The target is NrdH-redoxin: MTRVVLYGRAGCHLCDEAREVVRTVCDETGADWSEVDIDTAQHPGRDLVGELGELVPVVEVDGVQQGYWRIDANRLRRTLTPAGPRPLA

The starting antibody Fv, numbered sequentially along each chain, is: VH: QVQLQESGAGLVKPSETLSLTCGVAGGYDGDSTWSWIRQPPGKGLEWIGEINEEGRVPYNPSLKSRVTISVDTSKSQFSLKLSSVTAADTAVYYCARWLGDSGSDDDFYYWGQGTLVTVSS VL: DIQMTQSPSILSASVGDRVTITCRASQSFIGQLAWYQQKPGKAPTLVIYDDSTDTSGVPSRFSGTESGTEFTLTISSLQPDDFATYYCQQLQRPPHTFGQGTKLEIK

Here is the predicted structure of the unmutated complex.
């Protein structure tokens, strides 16, 4: 069960940069993460291309959007670190 | 040390196209997000749209049918065109830059000085 | 679209007071909220971005918090230069909507 989901697409330079941020922060914090290609993924009840096509890369933590295009490593790290009062619902 | 300066005609006739340019002193950085925001006199702020280095341009839905944002990297400029203007489009127009991809707490929007555009016969 | 409701609209206070301005979002999100200060005839300037308490060039008396859909800006001891209009802006996703503004006035 992955906490962090990176939505991206092939040939996306910003997605490559976001992947490195997500990988680095998840390695540091011990969080599981996965990547979803919005063009190929099956997602019942959602039009990922219509929702996210102009915004990829998009990062979600526990189903809540954390950022788009350029992902802030410090914010992601704070969100994944259990020390603060951060409601994720 | 980046500075932003809006320029363009300060008076535009109804039904015509408002056209503004934002010049970037200190060089253009392709790793930024560039935005237009406006403020009618005595009122709040309205985000118009933004452009990234890949040329993707999300617009405010309320303006999407009339607005175009573009960038000219050779001139270190980005621009706004708003067609079919009315008096409701009278506002101070700001350009802004977000310094992305630094991974630091210094990422933020930096605003130009603003330029008043009046739509009047 | 995420809508931001800012309160109060006008806040009267004295130098040295502690004040708090609130923005509530129509949907919860994690960080990506900016606070701006705007003085008459000037562009807005960034005060706090997200929950960063060490934003360069911003006095330490400014701090921000978030809890669910509620975001706050606190000024721990008002200085004369702090009397201005403050706006929040959500940067979670386009359109990047602003709160309606809070005019902070000298009492």
């Amino acid at each position: 069960m992955t906490r962090v989901v990176l939505y991206g697409r092939a040939g996306c330079h910003l997605c490559d940069e976001a992947r490195e941020v997500v990988r680095t922060v998840c390695d540091e914090t011990g969080a599981d993460w996965s990547e979803v290609d919005i063009d190929t993924a099956q997602h019942p009840g959602r039009d990922l291309v219509g929702e996210l096509g102009e915004l990829v890369p998009v990062v979600e933590v526990d189903g809540v959007q954390q950022g788009y295009w350029r992902i802030d490593a410090n914010r992601l790290r704070r969100t994944l670190t259990p020390a603060g009062p951060r409601p994720l619902a | 040390q980046v500075q932003l300066q809006e320029s363009g005609a300060g008076l535009v006739k109804p039904s015509e196209t408002l056209s503004l340019t934002c010049g970037v002193a200190g060089g253009y950085d392709g790793d930024s997000t560039w935005s237009w925001i406006r403020q009618p006199p005595g009122k709040g702020l309205e985000w118009i749209g933004e452009i990234n280095e890949e040329g993707r341009v999300p617009y405010n839905p309320s303006l999407k049918s009339r607005v175009t944002i573009s960038v000219d990297t050779s001139k270190s400029q980005f621009s706004l065109k708003l067609s079919s203007v009315t008096a409701a489009d009278t506002a101070v127009y700001y350009c802004a830059r977000w310094l992305g991809d630094s991974g630091s707490d210094d990422d933020f929007y930096y605003w130009g000085q603003g330029t008043l555009v009046t739509v009047s016969s | 679209d995420i809508q931001m409701t800012q309160s109060p609209s006008i806040l009267s206070a004295s130098v040295g007071d502690r004040v708090t301005i609130t923005c509530r979002a129509s949907q919860s999100f994690i960080g990506q909220l900016a606070w701006y200060q705007q003085k008459p005839g000037k562009a807005p300037t960034l005060v706090i971005y997200d929950d960063s308490t060490d934003t360069s060039g911003v006095p330490s008396r400014f701090s921000g918090t978030e809890s669910g859909t509620e975001f706050t800006l606190t000024i721990s001891s008002l200085q004369p230069d702090d009397f201005a209009t403050y706006y929040c802006q959500q940067l979670q996703r386009p359109p990047h909507t602003f709160g309606q503004g809070t005019k902070l006035e000298i009492k």

All structures and binding outcomes described here are computed, not measured.

With light D50P+D51E in place, the target is predicted to be engaged about as well as by the starting design. Light Asp50 forms salt bridges with target Arg75 and Arg78, and proline gives up both. The longer light Glu51 reaches both arginines, where aspartate reaches only Arg78, so one substitution may offset the other. The start remains the working design.

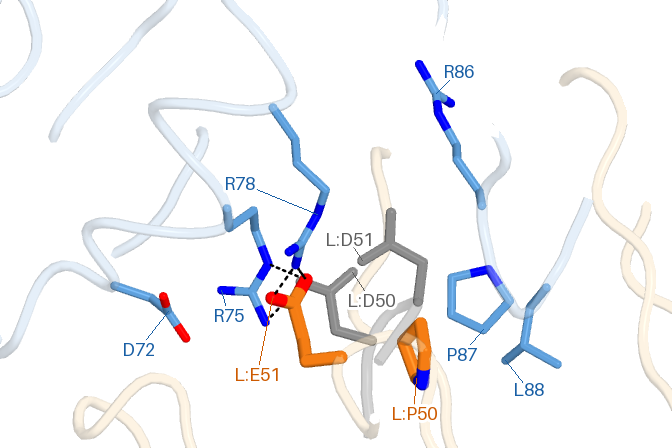
Light D50P+D51E, with old side chains in gray, new ones in orange and target residues, including Asp72, Arg75 and Arg78, in blue. Dashes in these pictures mark polar contacts in a single prediction; the description keeps to bonds found in a majority of the models.

For heavy G30W+T33F, the model expects binding to rise. Heavy Thr33 lies against target Trp69 and hydrogen-bonds to Arg70, whereas phenylalanine rests against both and reaches target Leu14 as the pose shifts. An aromatic ring plausibly covers this largely nonpolar patch better. Heavy position 30 makes no lasting contact before or after, though the pairing leaves its contribution open. Both substitutions enter the working design.

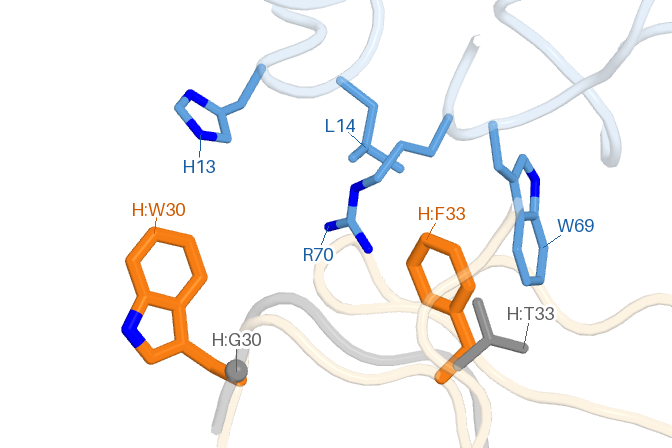
Heavy G30W+T33F beside target His13, Leu14, Trp69 and Arg70.

Adding heavy D101P + light Q32R should make predicted binding weaker. In the working design, heavy Asp101 makes a backbone-to-backbone hydrogen bond with target Asp72 and a salt bridge with Arg75. Proline has neither a backbone NH nor a charge, and in a shifted pose it sits against target Tyr68 and Trp69. Light Arg32 bonds to the backbone of target Gln66 but brings positive charge near Arg75. Either change could be responsible, and neither is kept.

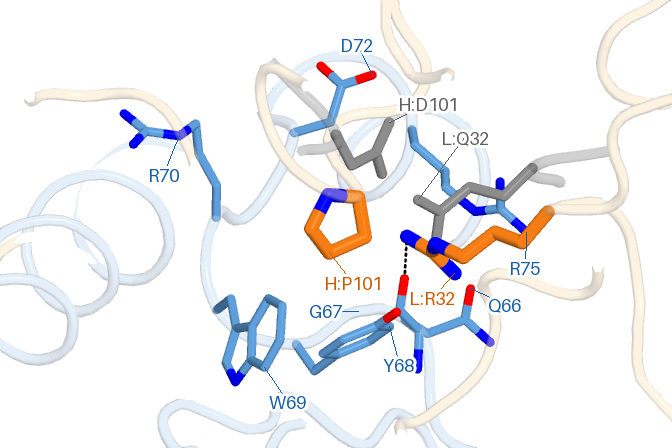
Heavy D101P + light Q32R with target Gln66, Tyr68, Trp69, Asp72 and Arg75.

With light P94I, modelled engagement is better than in the working design. Isoleucine touches the same target residues as proline, Leu55 and Tyr68, so its partners alone do not explain the gain. Small rearrangements elsewhere may contribute, including heavy Asp101 settling against target Arg75. This variant becomes the working design.

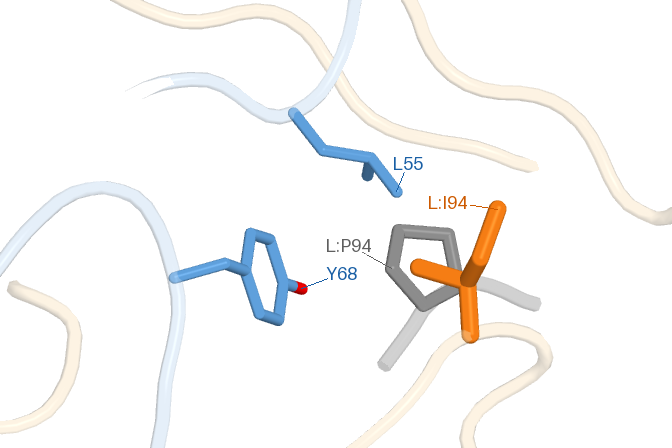
Light P94I next to target Leu55 and Tyr68.

For heavy N52R+E54R, binding is expected to fall sharply. The variant cannot be placed reliably on the target, so only the old contacts offer clues. Heavy Asn52 rests on target Trp69, while heavy Glu54 hydrogen-bonds to the backbone of target His13 and Leu14. Backbone NH groups at the start of a helix generally welcome a carboxylate, and two long, positive side chains probably suit this area poorly. The pair is dropped.

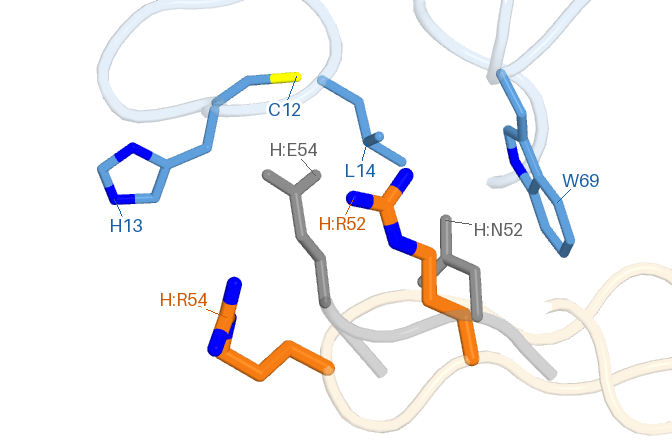
Heavy N52R+E54R laid onto the earlier design's pose, with target Cys12, His13, Leu14 and Trp69.

Introducing heavy N52D+E53M+D101A should leave computed binding much weaker. Heavy Asp52 still meets target Trp69, but heavy Met53 gives up the contact with target Leu14 and the salt bridge to Arg70. Heavy Ala101 still touches target Asp72, yet loses the backbone bond to it and the bridge to Arg75. With several losses at once, the cost cannot be assigned to one. The working design stands.

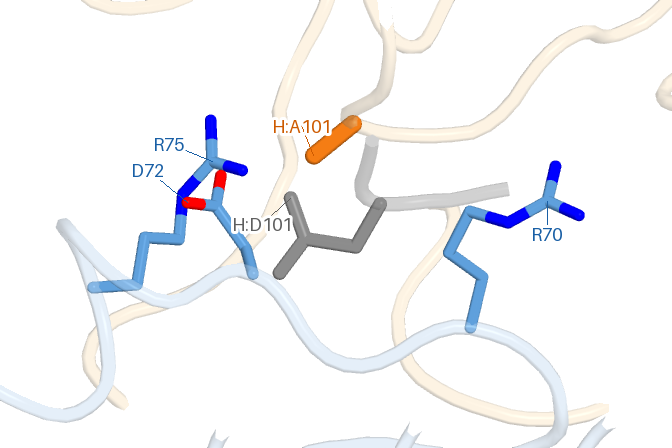
Heavy D101A with target Arg70, Asp72 and Arg75.

With heavy D31Q+E53D + light I94P in place, the target is predicted to be engaged better than by the working design. Heavy Gln31 keeps the backbone hydrogen bond to target Arg70. The shorter heavy Asp53 loses its salt bridge to that arginine and only grazes target Leu14, while light Pro94 returns to target Leu55 and Tyr68. Heavy Asn52 regains target Leu14, but the contacts offer no clear explanation for the improvement. All three substitutions are carried forward.

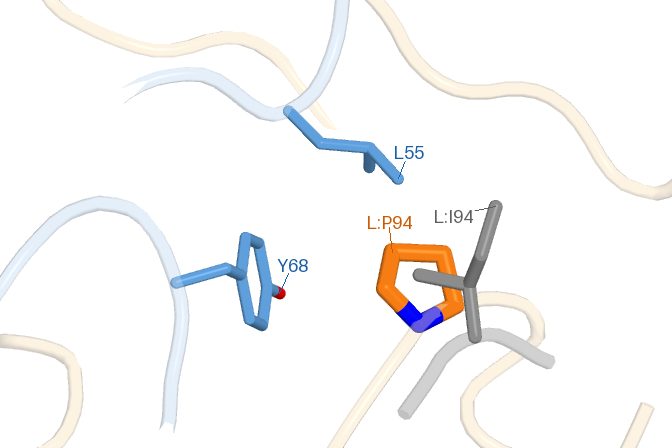
Light I94P beside target Leu55 and Tyr68.

For heavy R56D+P58A, the model expects a steep fall in binding. Heavy Arg56 hydrogen-bonds to the backbone of target Gly53 and lies along target Glu54 and Val56, while heavy Pro58 covers target Glu54, Leu55 and Trp69. Their replacements contact only Trp69. Uncovering this stretch, and bringing an acid toward target Glu54, may explain the loss. Neither is retained.

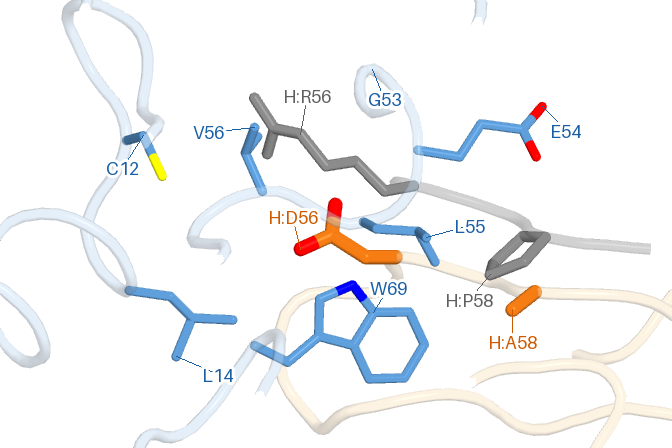
Heavy R56D+P58A with target Gly53, Glu54, Leu55, Val56 and Trp69.

Adding heavy N52F+D101L is predicted to make binding far weaker. Heavy Phe52 adds target Arg70 to its neighbours, but the pose shifts and heavy Glu54 loses its hold on target Cys12 and His13. Heavy Leu101 touches target Arg70 and Asp72 without aspartate's backbone bond or salt bridge. The added nonpolar bulk apparently fails to replace these polar interactions, and the variant is set aside.

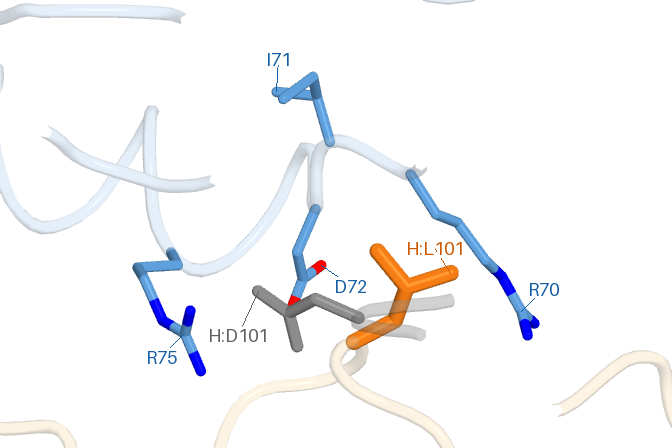
Heavy D101L among target Arg70, Ile71, Asp72 and Arg75.

With heavy S102G alone, modelled engagement is far worse than in the working design. Serine only brushes target Arg70 and Asp72, so little direct contact is at stake. However, neighbouring heavy Asp101 loses its backbone bond to target Asp72. Glycine's flexibility may unsettle the CDR-H3 loop, which suggests that a residue can matter by positioning its neighbour. Serine stays.

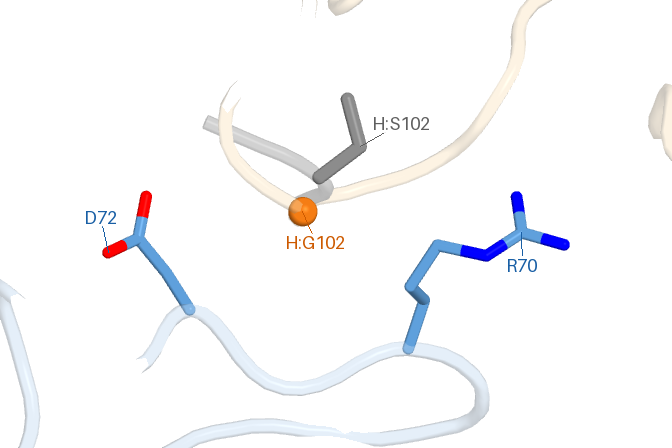
Heavy S102G near target Arg70 and Asp72.

For heavy D53N+L99I+G100P, computed binding drops steeply. Heavy position 53 stays at the fringe of the interface. Heavy Pro100 gains contact with target Arg70, but heavy Ile99 lacks leucine's backbone hydrogen bond to that residue, and the pose moves. A beta-branched residue followed by proline restricts the backbone and may distort CDR-H3. The working design is unchanged.

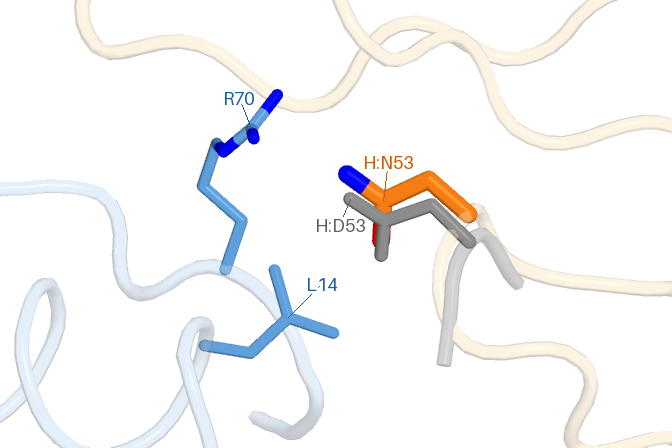
Heavy D53N with target Leu14 and Arg70.

Introducing heavy D101N + light R93V should weaken predicted binding greatly. Asparagine is about the size of aspartate but neutral, and it loses both the salt bridge to target Arg75 and the backbone bond to Asp72. That hints at a need for charge, although light Val93 also gives up most of arginine's contact with target Gln65. Neither substitution is kept.

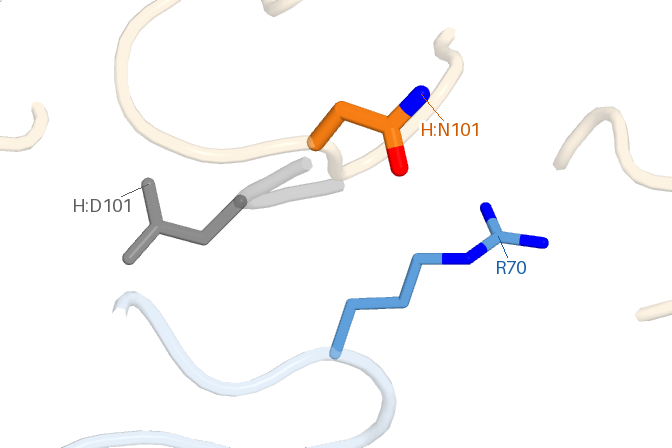
Heavy D101N near target Arg70, with the old binder laid onto the new pose.

With heavy N52A+P58R in place, the target is expected to be engaged far less well than by the working design. No trustworthy pose emerges, so the new contacts are unknown. Heavy Asn52 and Pro58 both border target Trp69; alanine may leave a gap there, and arginine may be too large for proline's place. The pair goes no further.

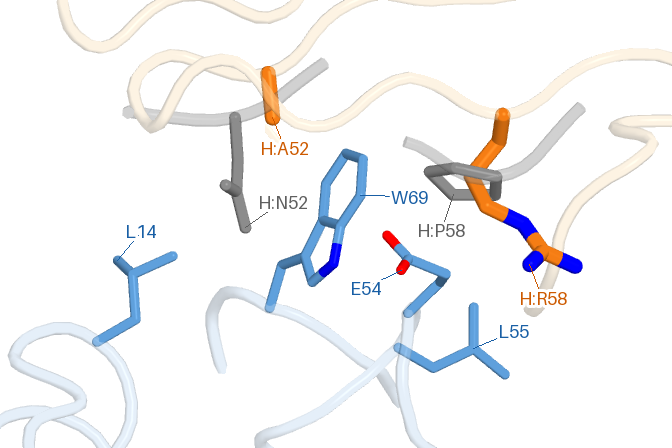
Heavy N52A+P58R with target Leu14, Glu54, Leu55 and Trp69.

For heavy D53N+G55H+D101Q, the model expects binding to fall a long way. Heavy positions 53 and 55 have little contact before or after. The clearest change is at heavy Gln101, which only skims target Asp72 and Arg75 where aspartate bonds to both. Replacing heavy Gly55 could also strain its loop. The working design stands.

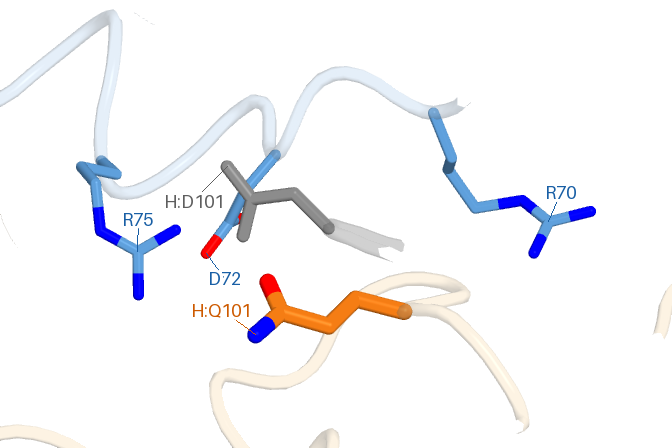
Heavy D101Q with target Arg70, Asp72 and Arg75, the old binder laid onto the new pose.

Adding heavy D53W+D101E should make modelled binding much weaker. Heavy Trp53 gains contact with target Leu14, while heavy Glu101 keeps its charge yet loses the bonds to target Asp72 and Arg75. Side-chain length may therefore matter as well as charge, although the bulky tryptophan could share the blame. Both are dropped.

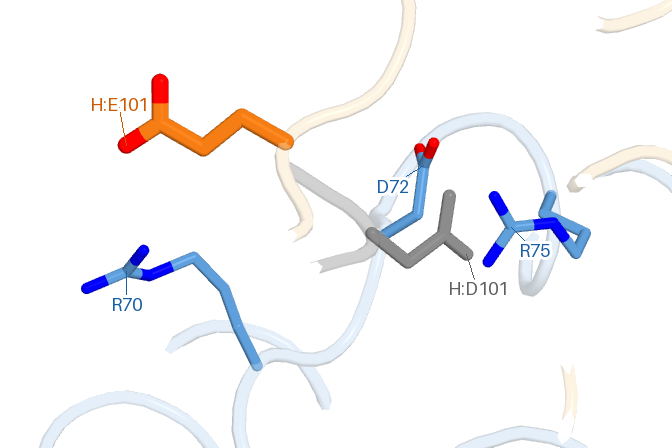
Heavy D101E beside target Arg70, Asp72 and Arg75.

With heavy F33S, predicted engagement is far worse than in the working design. Phenylalanine lies against target Trp69 and Arg70, whereas serine hardly reaches Trp69. This lone substitution isolates heavy position 33 and, together with the earlier move away from threonine, suggests that the site prefers a large ring to a small polar group. Phenylalanine stays.

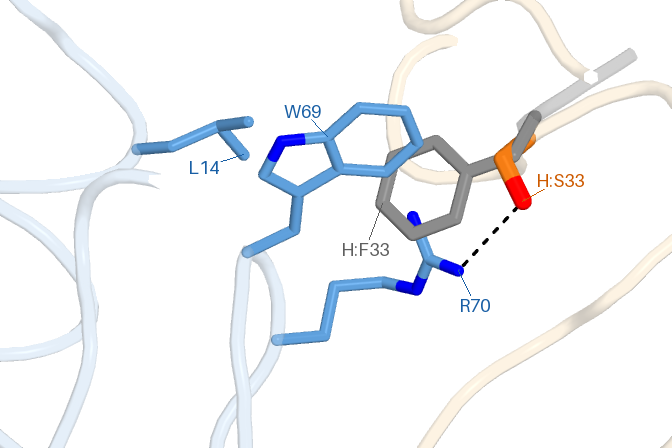
Heavy F33S with target Leu14, Trp69 and Arg70.

The best design overall carries heavy G30W+D31Q+T33F+E53D with the starting light chain. Its interface is modelled with confidence, and it is predicted to bind far better than the start: VH: QVQLQESGAGLVKPSETLSLTCGVAGGYDWQSFWSWIRQPPGKGLEWIGEINDEGRVPYNPSLKSRVTISVDTSKSQFSLKLSSVTAADTAVYYCARWLGDSGSDDDFYYWGQGTLVTVSS VL: DIQMTQSPSILSASVGDRVTITCRASQSFIGQLAWYQQKPGKAPTLVIYDDSTDTSGVPSRFSGTESGTEFTLTISSLQPDDFATYYCQQLQRPPHTFGQGTKLEIK

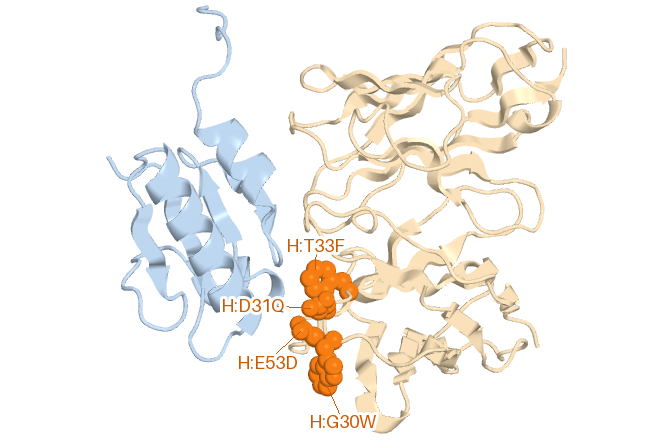
The final complex, with the target in pale blue, the binder in pale orange and side chains that differ from the start as orange spheres.

The predictions favor a binder that covers target Tyr68, Trp69 and Arg70 and anchors itself with polar contacts on either side. At the centre, they favor an aromatic ring at heavy 33, with heavy Asn52 and Pro58 around target Trp69, and heavy Glu50 and light His96 hydrogen-bonding to target Tyr68. Light 94 suits a nonpolar residue: isoleucine does better in the direct comparison, though the best design has proline.

On one side, heavy Glu54 meets the backbone of target His13 and Leu14, and heavy Arg56 reaches along target Gly53 to Val56. On the other, the short acid heavy Asp101, apparently supported by heavy Ser102, engages target Asp72 and Arg75, while light Asp50 pairs with the same arginine. Every variant replacing heavy Asn52 or Asp101 fares worse, although each also carries other substitutions.

The predictions argue against a small polar residue at heavy 33 or glycine at heavy 102 and, less directly, against charge reversals at heavy 54 and 56 or prolines at heavy 100 and 101. They tolerate losing the salt bridge from heavy 53, but consistently disfavor variants that break the backbone hydrogen bonds between CDR-H3 and the target.